# Changes to a nanobody against a putative quinol monooxygenase

The starting design was a nanobody that rested all three CDR loops on a putative quinol monooxygenase from Ilumatobacter.

Target: MSKVSVIAKITANEGQRSDMIAAMGTMMEHVEANEPDTLKYILMEDGQDDDVVWMYEEYTDDEAFQAHGTSDTMKELGAALRPYAAGRPQVIVCNPVRGKGL

Starting nanobody: EVQLQESGGGLVQAGGSLRLSCAASGSTSSILAVGWYRQAPGKQREVVAVITRSGRATYVDSVKGRFTISRDNAKNTVYLQMNSLKPEDTAVYYCNVVLFDPFAEDEWGKGTLVTVSS

Backbone model:
């Protein structure tokens, strides 16, 4: 079973990072309650760029990754974020090899 | 943004073969799956085959055993090998991607025409 890791960069409109973070709340709660195979779903502020948010995500396998990425909740997230986002997320998808916390 | 280019269509006799190509360019790191779809005149577009990131392939029943979807990750290209073609396979064939992107919207290219003569 090959885990899937995601690193995503999402840029907010100037001055709207906190609004964008708040708009993520519904998905954060959804994942916590409904996605046991989403092993990590971590929302982070960039330490230098006040407009940038990062996501670190980890999924049990490709099936879990596909389920999250194609869910109705993902589409709802898009609608919620669109007023605050300056562009599409930059997404890097990896397979973890080894490390603490795996 | 992901850009897709279909190619490989043409006129072929029943029983013949064609190989379609779907070349992806741009920001391809967010692709979850790639699918081939087709639309015959006067009919709705239907899924033909889908291949996931893990390489799992699925097919509509009417093409099982005759069509094979595959991918070359190094070239960001997905292929549809179509064997034992029938006149019923005549359609415009499209590729499209499923993106890991909450802002993704359906975007269809011009497709590639496959005509199978009896």
């Amino acid at each position: 079973m090959s885990k899937v890791s995601v690193i995503a960069k999402i840029t907010a409109n100037e001055g709207q990072r906190s609004d964008m973070i708040a708009a993520m709340g519904t998905m954060m709660e959804h994942v916590e309650a409904n996605e046991p195979d989403t092993l990590k779903y971590i929302l982070m502020e960039d330490g230098q760029d006040d407009d940038v948010v990062w996501m670190y995500e980890e999924y049990t396998d490709d099936e879990a990754f596909q389920a999250h990425g194609t869910s109705d909740t993902m589409k709802e997230l898009g609608a919620a974020l669109r007023p605050y986002a300056a562009g599409r997320p930059q997404v890097i998808v990896c397979n973890p090899v080894r490390g603490k916390g795996l | 943004e992901v850009q897709l280019q279909e190619s490989g269509g043409g006129l072929v006799q029943a029983g013949g073969s064609l190989r379609l190509s779907c070349a992806a360019s741009g920001s391809t790191s967010s692709i979850l799956a790639v699918g081939w779809y087709r639309q015959a005149p006067g009919k709705q577009r239907e899924v033909v085959a889908v291949i996931t990131r893990s390489g799992r392939a699925t097919y509509v029943d009417s093409v099982k055993g005759r069509f094979t979807i595959s991918r070359d990750n190094a070239k960001n290209t997905v292929y549809l090998q179509m064997n034992s073609l029938k006149p019923e396979d005549t359609a415009v064939y499209y590729c499209n991607v499923v993106l890991f992107d909450p802002f993704a919207e359906d975007e269809w290219g011009k497709g590639t025409l496959v005509t199978v003569s009896s």

CDR3 set Phe100 between target helix and strand residues, with Pro102 and Phe103 packed nearby. CDR1 and CDR2 lay around target Phe65, while binder Glu1 and Asp101 formed salt bridges with target Arg88. Numbering is sequential along each chain.

All structures and binding effects here were computed, and none was measured. Each mutant was made from, and compared with, the best design so far, called the parent.

## Serine 29 to leucine, arginine 53 to valine, aspartate 101 to glutamate

Ser29 had hydrogen-bonded to the backbone of target Val91, Arg53 lay against target Phe65 and Val93, and Asp101 paired with target Arg88. The mutant ranked far worse. It could not be placed reliably on the target, and no single change could be blamed.

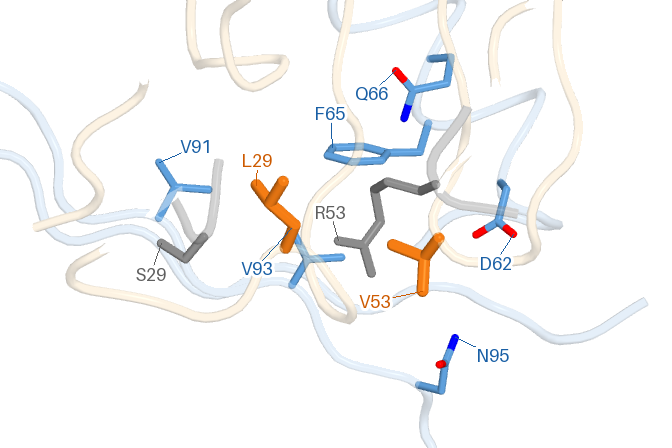
Arginine 53 to valine and serine 29 to leucine near target Phe65, Val91 and Val93, with old side chains gray, new ones orange and target residues blue. Here and below, any dashes link polar atoms that lie close in one sampled model; only those that persist from model to model count as bonds in the text.

## Leucine 99 to tryptophan, phenylalanine 103 to tyrosine

In CDR3, Leu99 had grazed target Arg88, while Phe103 nestled into the target helix and loop between Gly78 and Pro89. Together the changes were expected to reduce affinity. The pose was uncertain, leaving added bulk as only a possible cause.

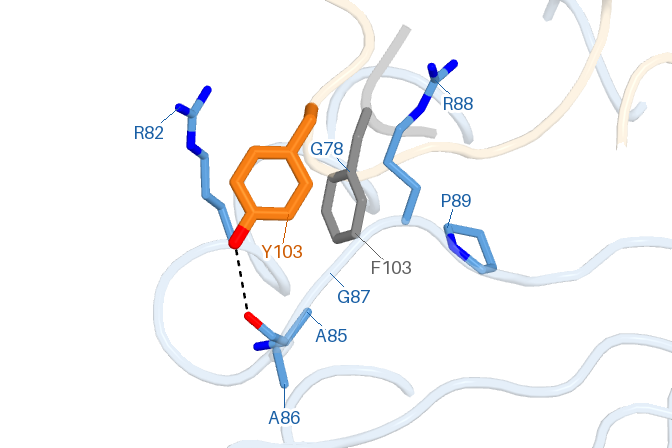
Phenylalanine 103 to tyrosine near target Gly78, Arg82 and Pro89.

## Phenylalanine 100 to tyrosine

The Phe100 ring had touched target Val6, Glu57, Phe65, His68, Gly69 and Met74. Tyrosine ranked better, and this mutant became the parent. Tyr100 kept those contacts, reached target Val91, and hydrogen-bonded to target Glu57, Tyr59 and His68. Its hydroxyl probably satisfied polar groups in an otherwise greasy pocket.

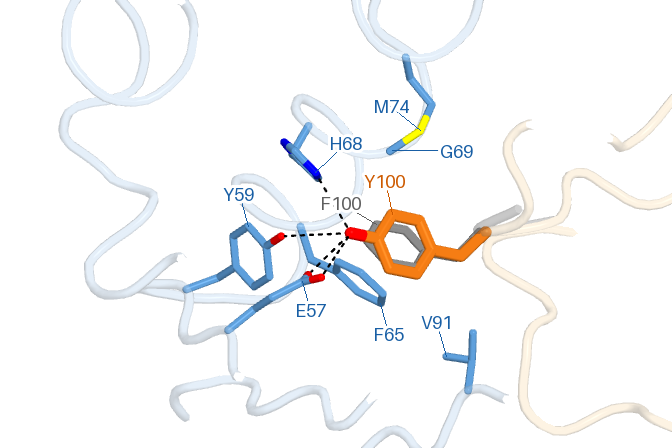
Phenylalanine 100 to tyrosine among target Glu57, Tyr59 and His68.

## Phenylalanine 103 to lysine

Phe103 had rested against target Gly78, Leu81, Arg82, Ala85, Gly87 and Pro89. Lysine was expected to reduce affinity sharply. It only skimmed target Gly78, Ala85 and Gly87, and contacts gained elsewhere did not compensate. A flexible, charged chain seemed a poor substitute for a flat, nonpolar ring.

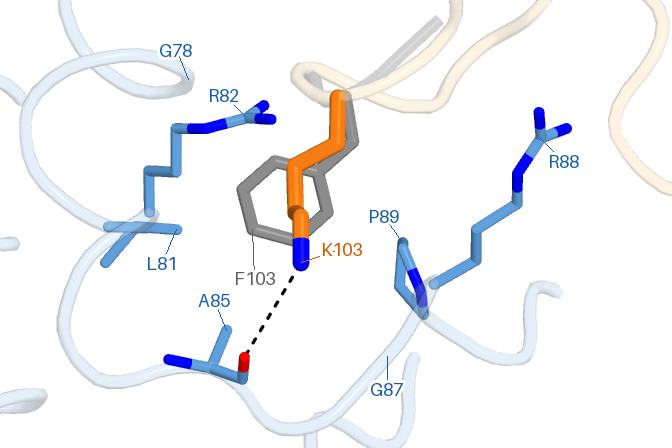
Phenylalanine 103 to lysine beside target Leu81, Arg82 and Ala85.

## Threonine 52 to arginine

Thr52 in CDR2 had leaned on target Gln66. The ranking hardly moved, so threonine stayed. Arg52 added a salt bridge to target Glu63, but binder Leu32 lost its backbone hydrogen bond to target Gln66, and gains and losses may have cancelled.

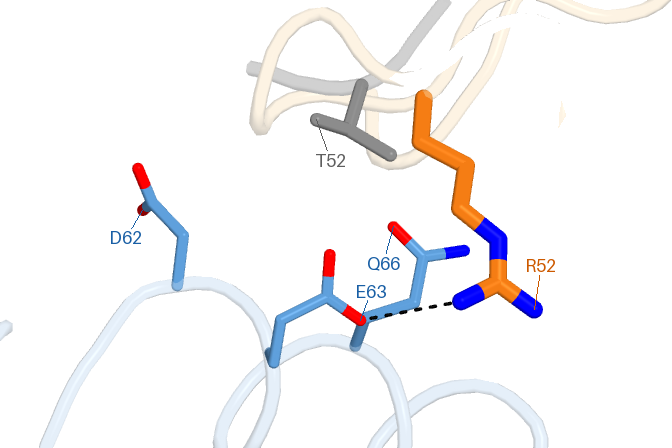
Threonine 52 to arginine near target Glu63 and Gln66.

## Tyrosine 100 to isoleucine

Tyr100 had filled its pocket and bonded to target Glu57, Tyr59 and His68. With isoleucine the design ranked far worse. No dependable pose emerged, but a short, branched side chain could presumably replace neither ring nor hydroxyl.

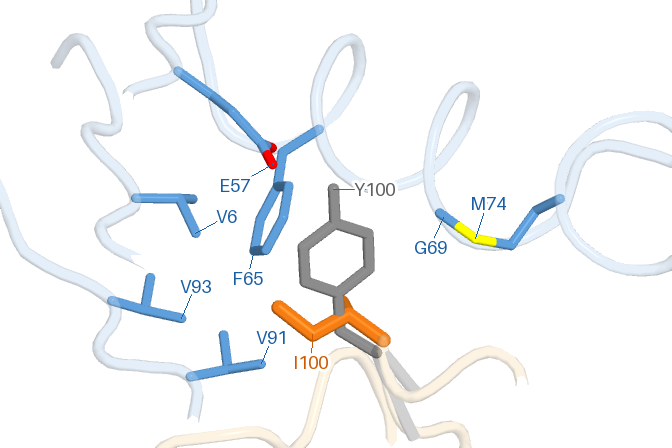
Tyrosine 100 to isoleucine among target Glu57, Phe65 and Met74.

## Phenylalanine 103 to valine

Phe103 had covered the patch around target Leu81, Ala85 and Pro89. This change was expected to reduce affinity greatly. Val103 touched target Arg88 and made a backbone hydrogen bond to target Arg82, but the broad packing was gone. Hydrophobicity without reach was apparently insufficient.

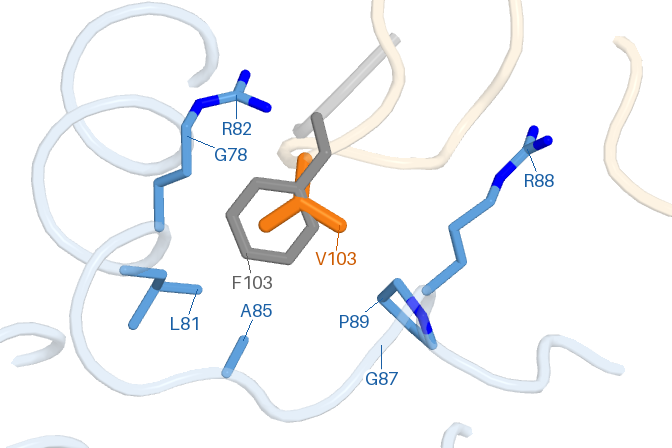
Phenylalanine 103 to valine near target Arg82 and Arg88.

## Arginine 53 to serine, arginine 56 to histidine, phenylalanine 103 to tryptophan

Arg53 had formed a salt bridge with target Asp62, Arg56 had no stable partner, and Phe103 occupied the patch by target Leu81. The combination ranked far worse and gave no trustworthy pose. The lost charge pair or an oversized ring could have contributed, but neither was isolated.

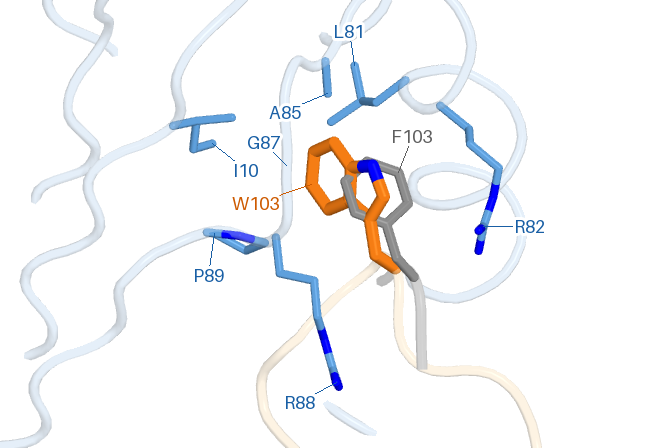
Phenylalanine 103 to tryptophan near target Ile10, Leu81 and Pro89.

## Serine 30 to threonine, leucine 99 to isoleucine

Ser30 in CDR1 had brushed target Val91, and Leu99 made no lasting contact in this parent. The pair was expected to enhance affinity, and both were carried forward. Thr30 packed against target Val91, plausibly through its added methyl, while Ile99 grazed target Arg88. Binder Thr52 gained a hydrogen bond to target Gln66 as binder Ser29 and Leu32 lost theirs to the target. Neither change could be credited alone.

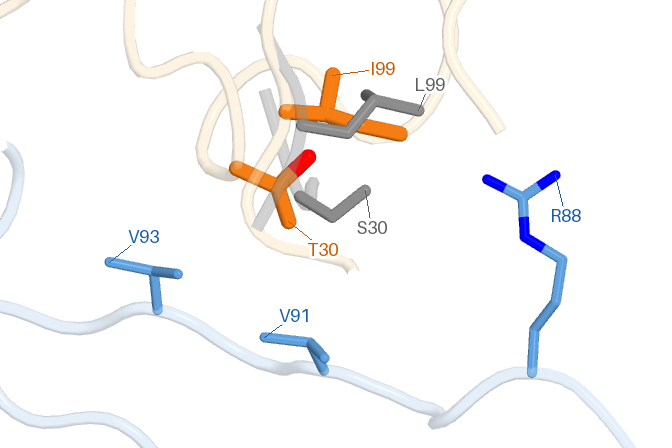
Serine 30 to threonine and leucine 99 to isoleucine near target Val91 and Arg88.

## Serine 54 to tyrosine

Ser54 in CDR2 had touched target Glu63 and bonded through its backbone to target Gln66. The mutant ranked worse. Tyr54 lay against target Asp62 and Glu63, but binder Thr52 and Arg53 lost hydrogen bonds to target Gln66, suggesting that the ring displaced the loop.

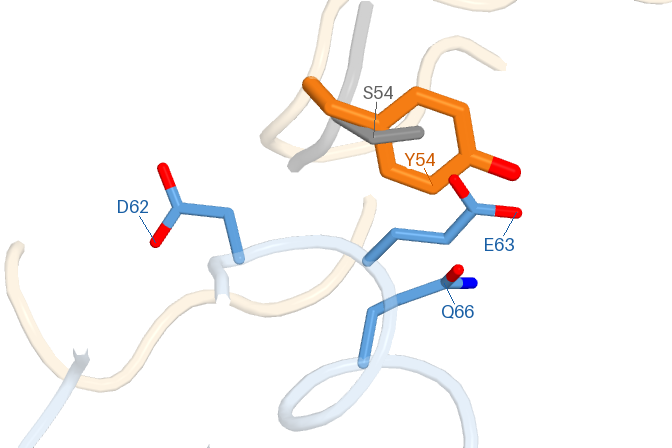
Serine 54 to tyrosine beside target Asp62, Glu63 and Gln66.

## Threonine 52 to glutamate, tyrosine 100 to leucine

Thr52 had hydrogen-bonded to target Gln66, and Tyr100 to target Glu57 and His68. A large reduction in affinity was expected. Glu52 preserved its bond, whereas Leu100 retained only packing with target Phe65. The underfilled pocket was the likelier cause, though the changes were not separated.

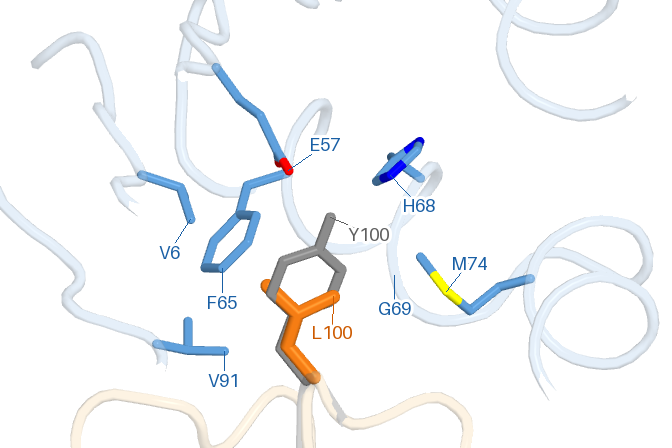
Tyrosine 100 to leucine among target Glu57, Phe65 and His68.

## Serine 54 to asparagine, tyrosine 100 to leucine

Ser54 had contacted target Glu63 and Gln66, while Tyr100 reached in to target Glu57. This mutant ranked far worse than the parent. Its placement was unresolved, although losing the tyrosine again offered a plausible explanation.

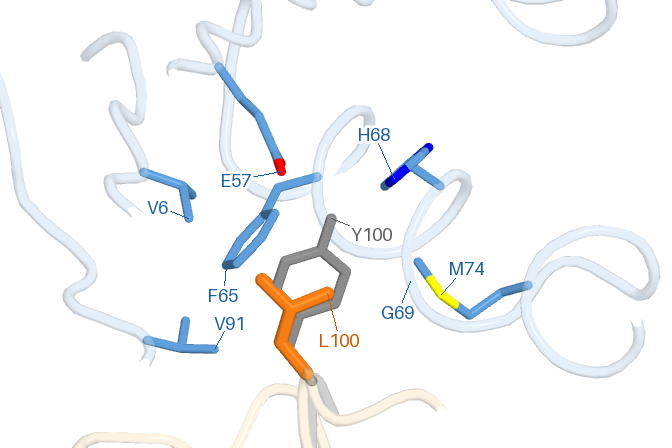
Tyrosine 100 to leucine near target Val6, Phe65 and Met74.

## Valine 98 to threonine, isoleucine 99 to valine

These CDR3 residues had lightly touched target Thr70 and Arg88, respectively. Predicted affinity was essentially unchanged, and the parent stayed. Thr98 kept its light contact and Val99 had no steady one, consistent with peripheral roles.

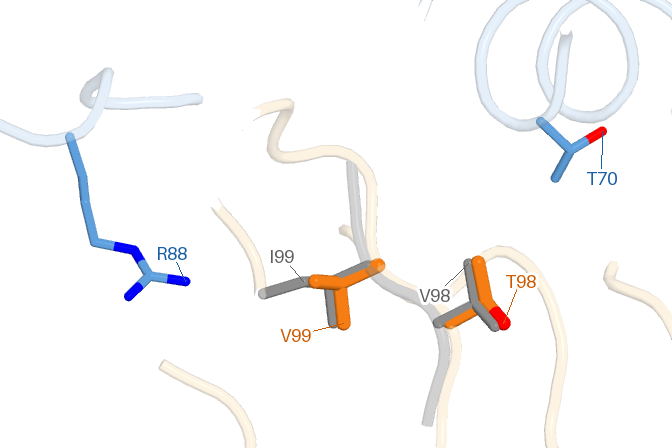
Valine 98 to threonine and isoleucine 99 to valine near target Thr70 and Arg88.

## Tyrosine 100 to histidine

Tyr100 had combined extensive packing with bonds to target Glu57 and His68. Histidine ranked far worse. It still bonded to target Glu57 and touched Phe65 and Val91, but lost target Val6, His68, Gly69 and Met74. A hydrogen bond apparently could not make up for a smaller, more polar ring.

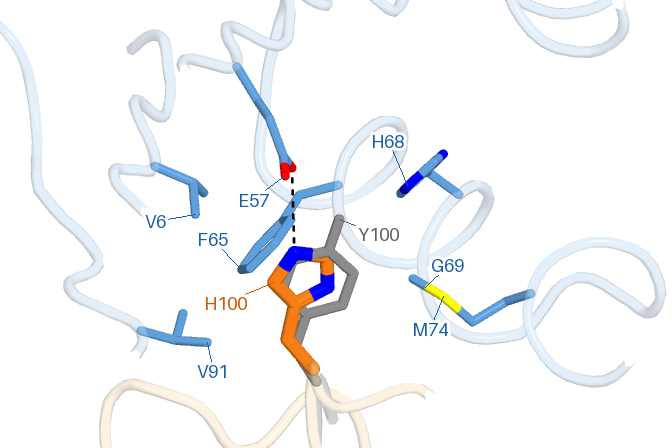
Tyrosine 100 to histidine among target Glu57, Phe65 and Val91.

## Serine 54 to asparagine

Ser54 had sat against target Glu63, its backbone bonded to target Gln66. On its own, asparagine was expected to reduce affinity. It made only glancing contact with target Asp62, Glu63 and Gln66, perhaps because a larger residue fitted this turn less closely.

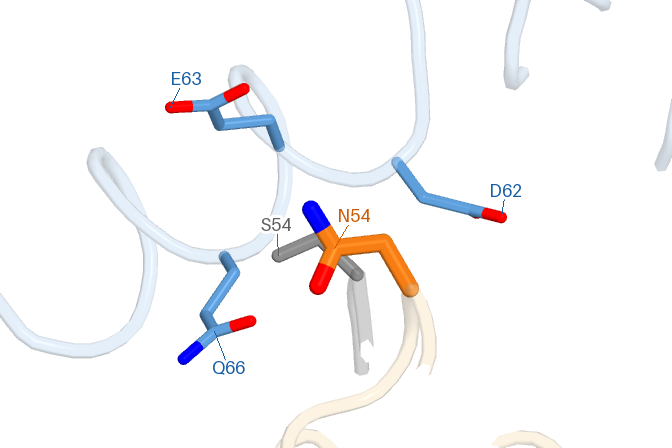
Serine 54 to asparagine beside target Asp62, Glu63 and Gln66.

## Threonine 28 to valine, alanine 33 to isoleucine, serine 54 to glycine

Thr28 and Ala33 in CDR1 had lacked stable contacts, while Ser54 met target Glu63 and Gln66. The mutant ranked better and became the parent. Ile33 now packed against target Gln66 and Thr70, Val28 stayed clear, and Gly54 brushed target Met1, Asp62 and Gln66. Isoleucine's reach and glycine's compactness may have helped, but their shares were unknown.

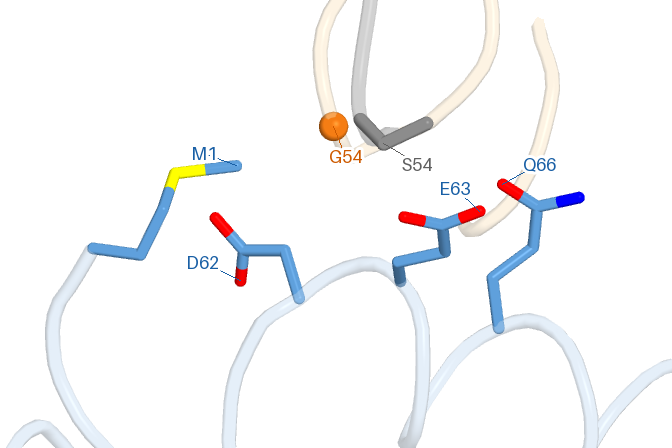
Serine 54 to glycine near target Met1, Asp62 and Gln66.

## Arginine 56 to glutamate, proline 102 to glycine, glutamate 105 to aspartate

Arg56 had formed a salt bridge with target Glu63, Pro102 pressed on target Met74 and Pro89, and Glu105 grazed target Arg82. The result ranked worse. Glu56 put a like charge beside target Glu63, Gly102 made only faint contacts, and Asp105 had no steady partner. Repulsion and lost packing were both plausible causes.

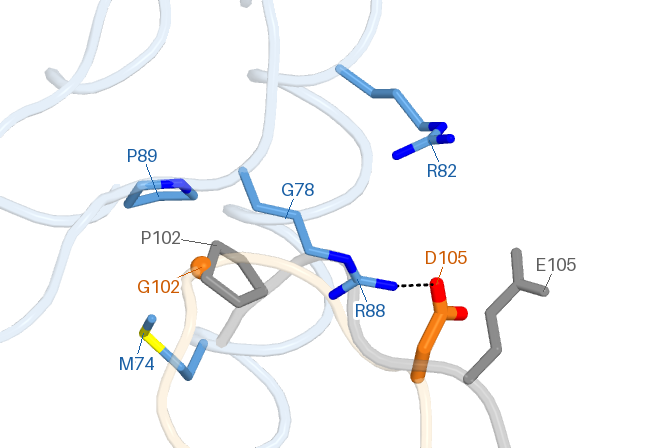
Proline 102 to glycine and glutamate 105 to aspartate near target Met74, Arg82 and Pro89.

## Alanine 104 to serine, aspartate 106 to glycine

In CDR3, Ala104 had just reached target Arg88, and Asp106 lacked a regular partner. The mutant ranked about level with the parent and was not kept. Ser104 and Gly106 were similarly uninvolved, which probably explained the tolerance.

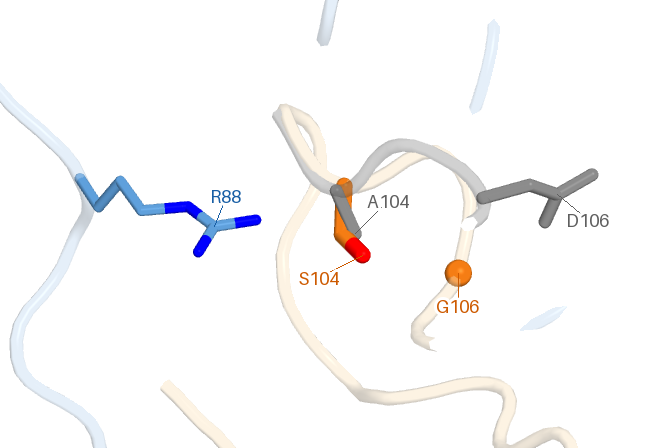
Alanine 104 to serine and aspartate 106 to glycine with target Arg88.

## Valine 34 to threonine, alanine 104 to serine

Val34 in CDR1 had made no persistent contact, and Ala104 skimmed target Arg88. Little change in affinity was expected, and the parent was retained. Neither new hydroxyl appeared to find a bonding partner on the target.

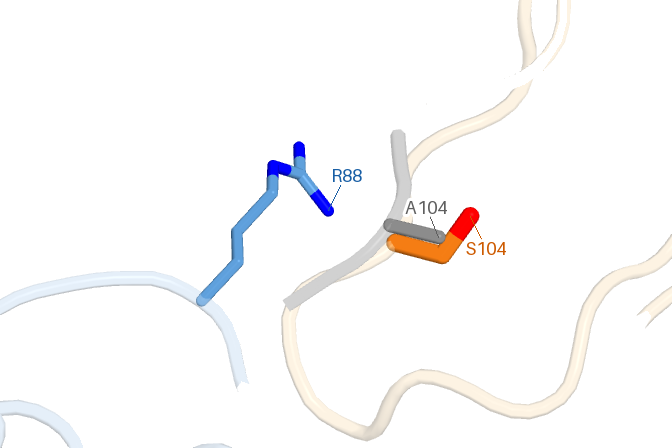
Alanine 104 to serine beside target Arg88.

## The final design

The best design carried threonine 28 to valine, serine 30 to threonine, alanine 33 to isoleucine, serine 54 to glycine, leucine 99 to isoleucine and phenylalanine 100 to tyrosine. It ranked far better than the start, and its interface was predicted with moderate confidence.

Final nanobody: EVQLQESGGGLVQAGGSLRLSCAASGSVSTILIVGWYRQAPGKQREVVAVITRGGRATYVDSVKGRFTISRDNAKNTVYLQMNSLKPEDTAVYYCNVVIYDPFAEDEWGKGTLVTVSS

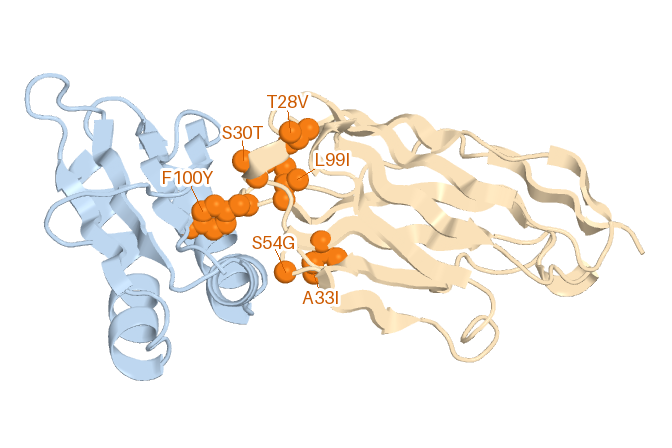
The final complex, with the target pale blue, the binder pale orange and side chains that differ from the start as orange spheres.

The predictions favored a binder with two aromatic anchors in CDR3. Position 100 did best with tyrosine, packing around target Phe65 and Met74 while bonding to target Glu57 and His68. Position 103 did best with phenylalanine, spread across target Leu81, Ala85 and Pro89. Between them, Asp101 paired with target Arg88 and Pro102 added packing.

Around these anchors, the favored design placed Thr30 against target Val91, and hydrophobic Leu32 and Ile33 against target Gln66 and Thr70, although the changes at 30 and 33 were tested only in combinations. CDR2 kept a small residue at 54, with Arg53 and Arg56 facing the acidic target Asp62 and Glu63. The predictions argued against aliphatic or smaller replacements for either anchor, lysine at 103 and larger residues at 54. Less directly, they also disfavored larger rings at 103, glycine at 102 and negative charge at 56.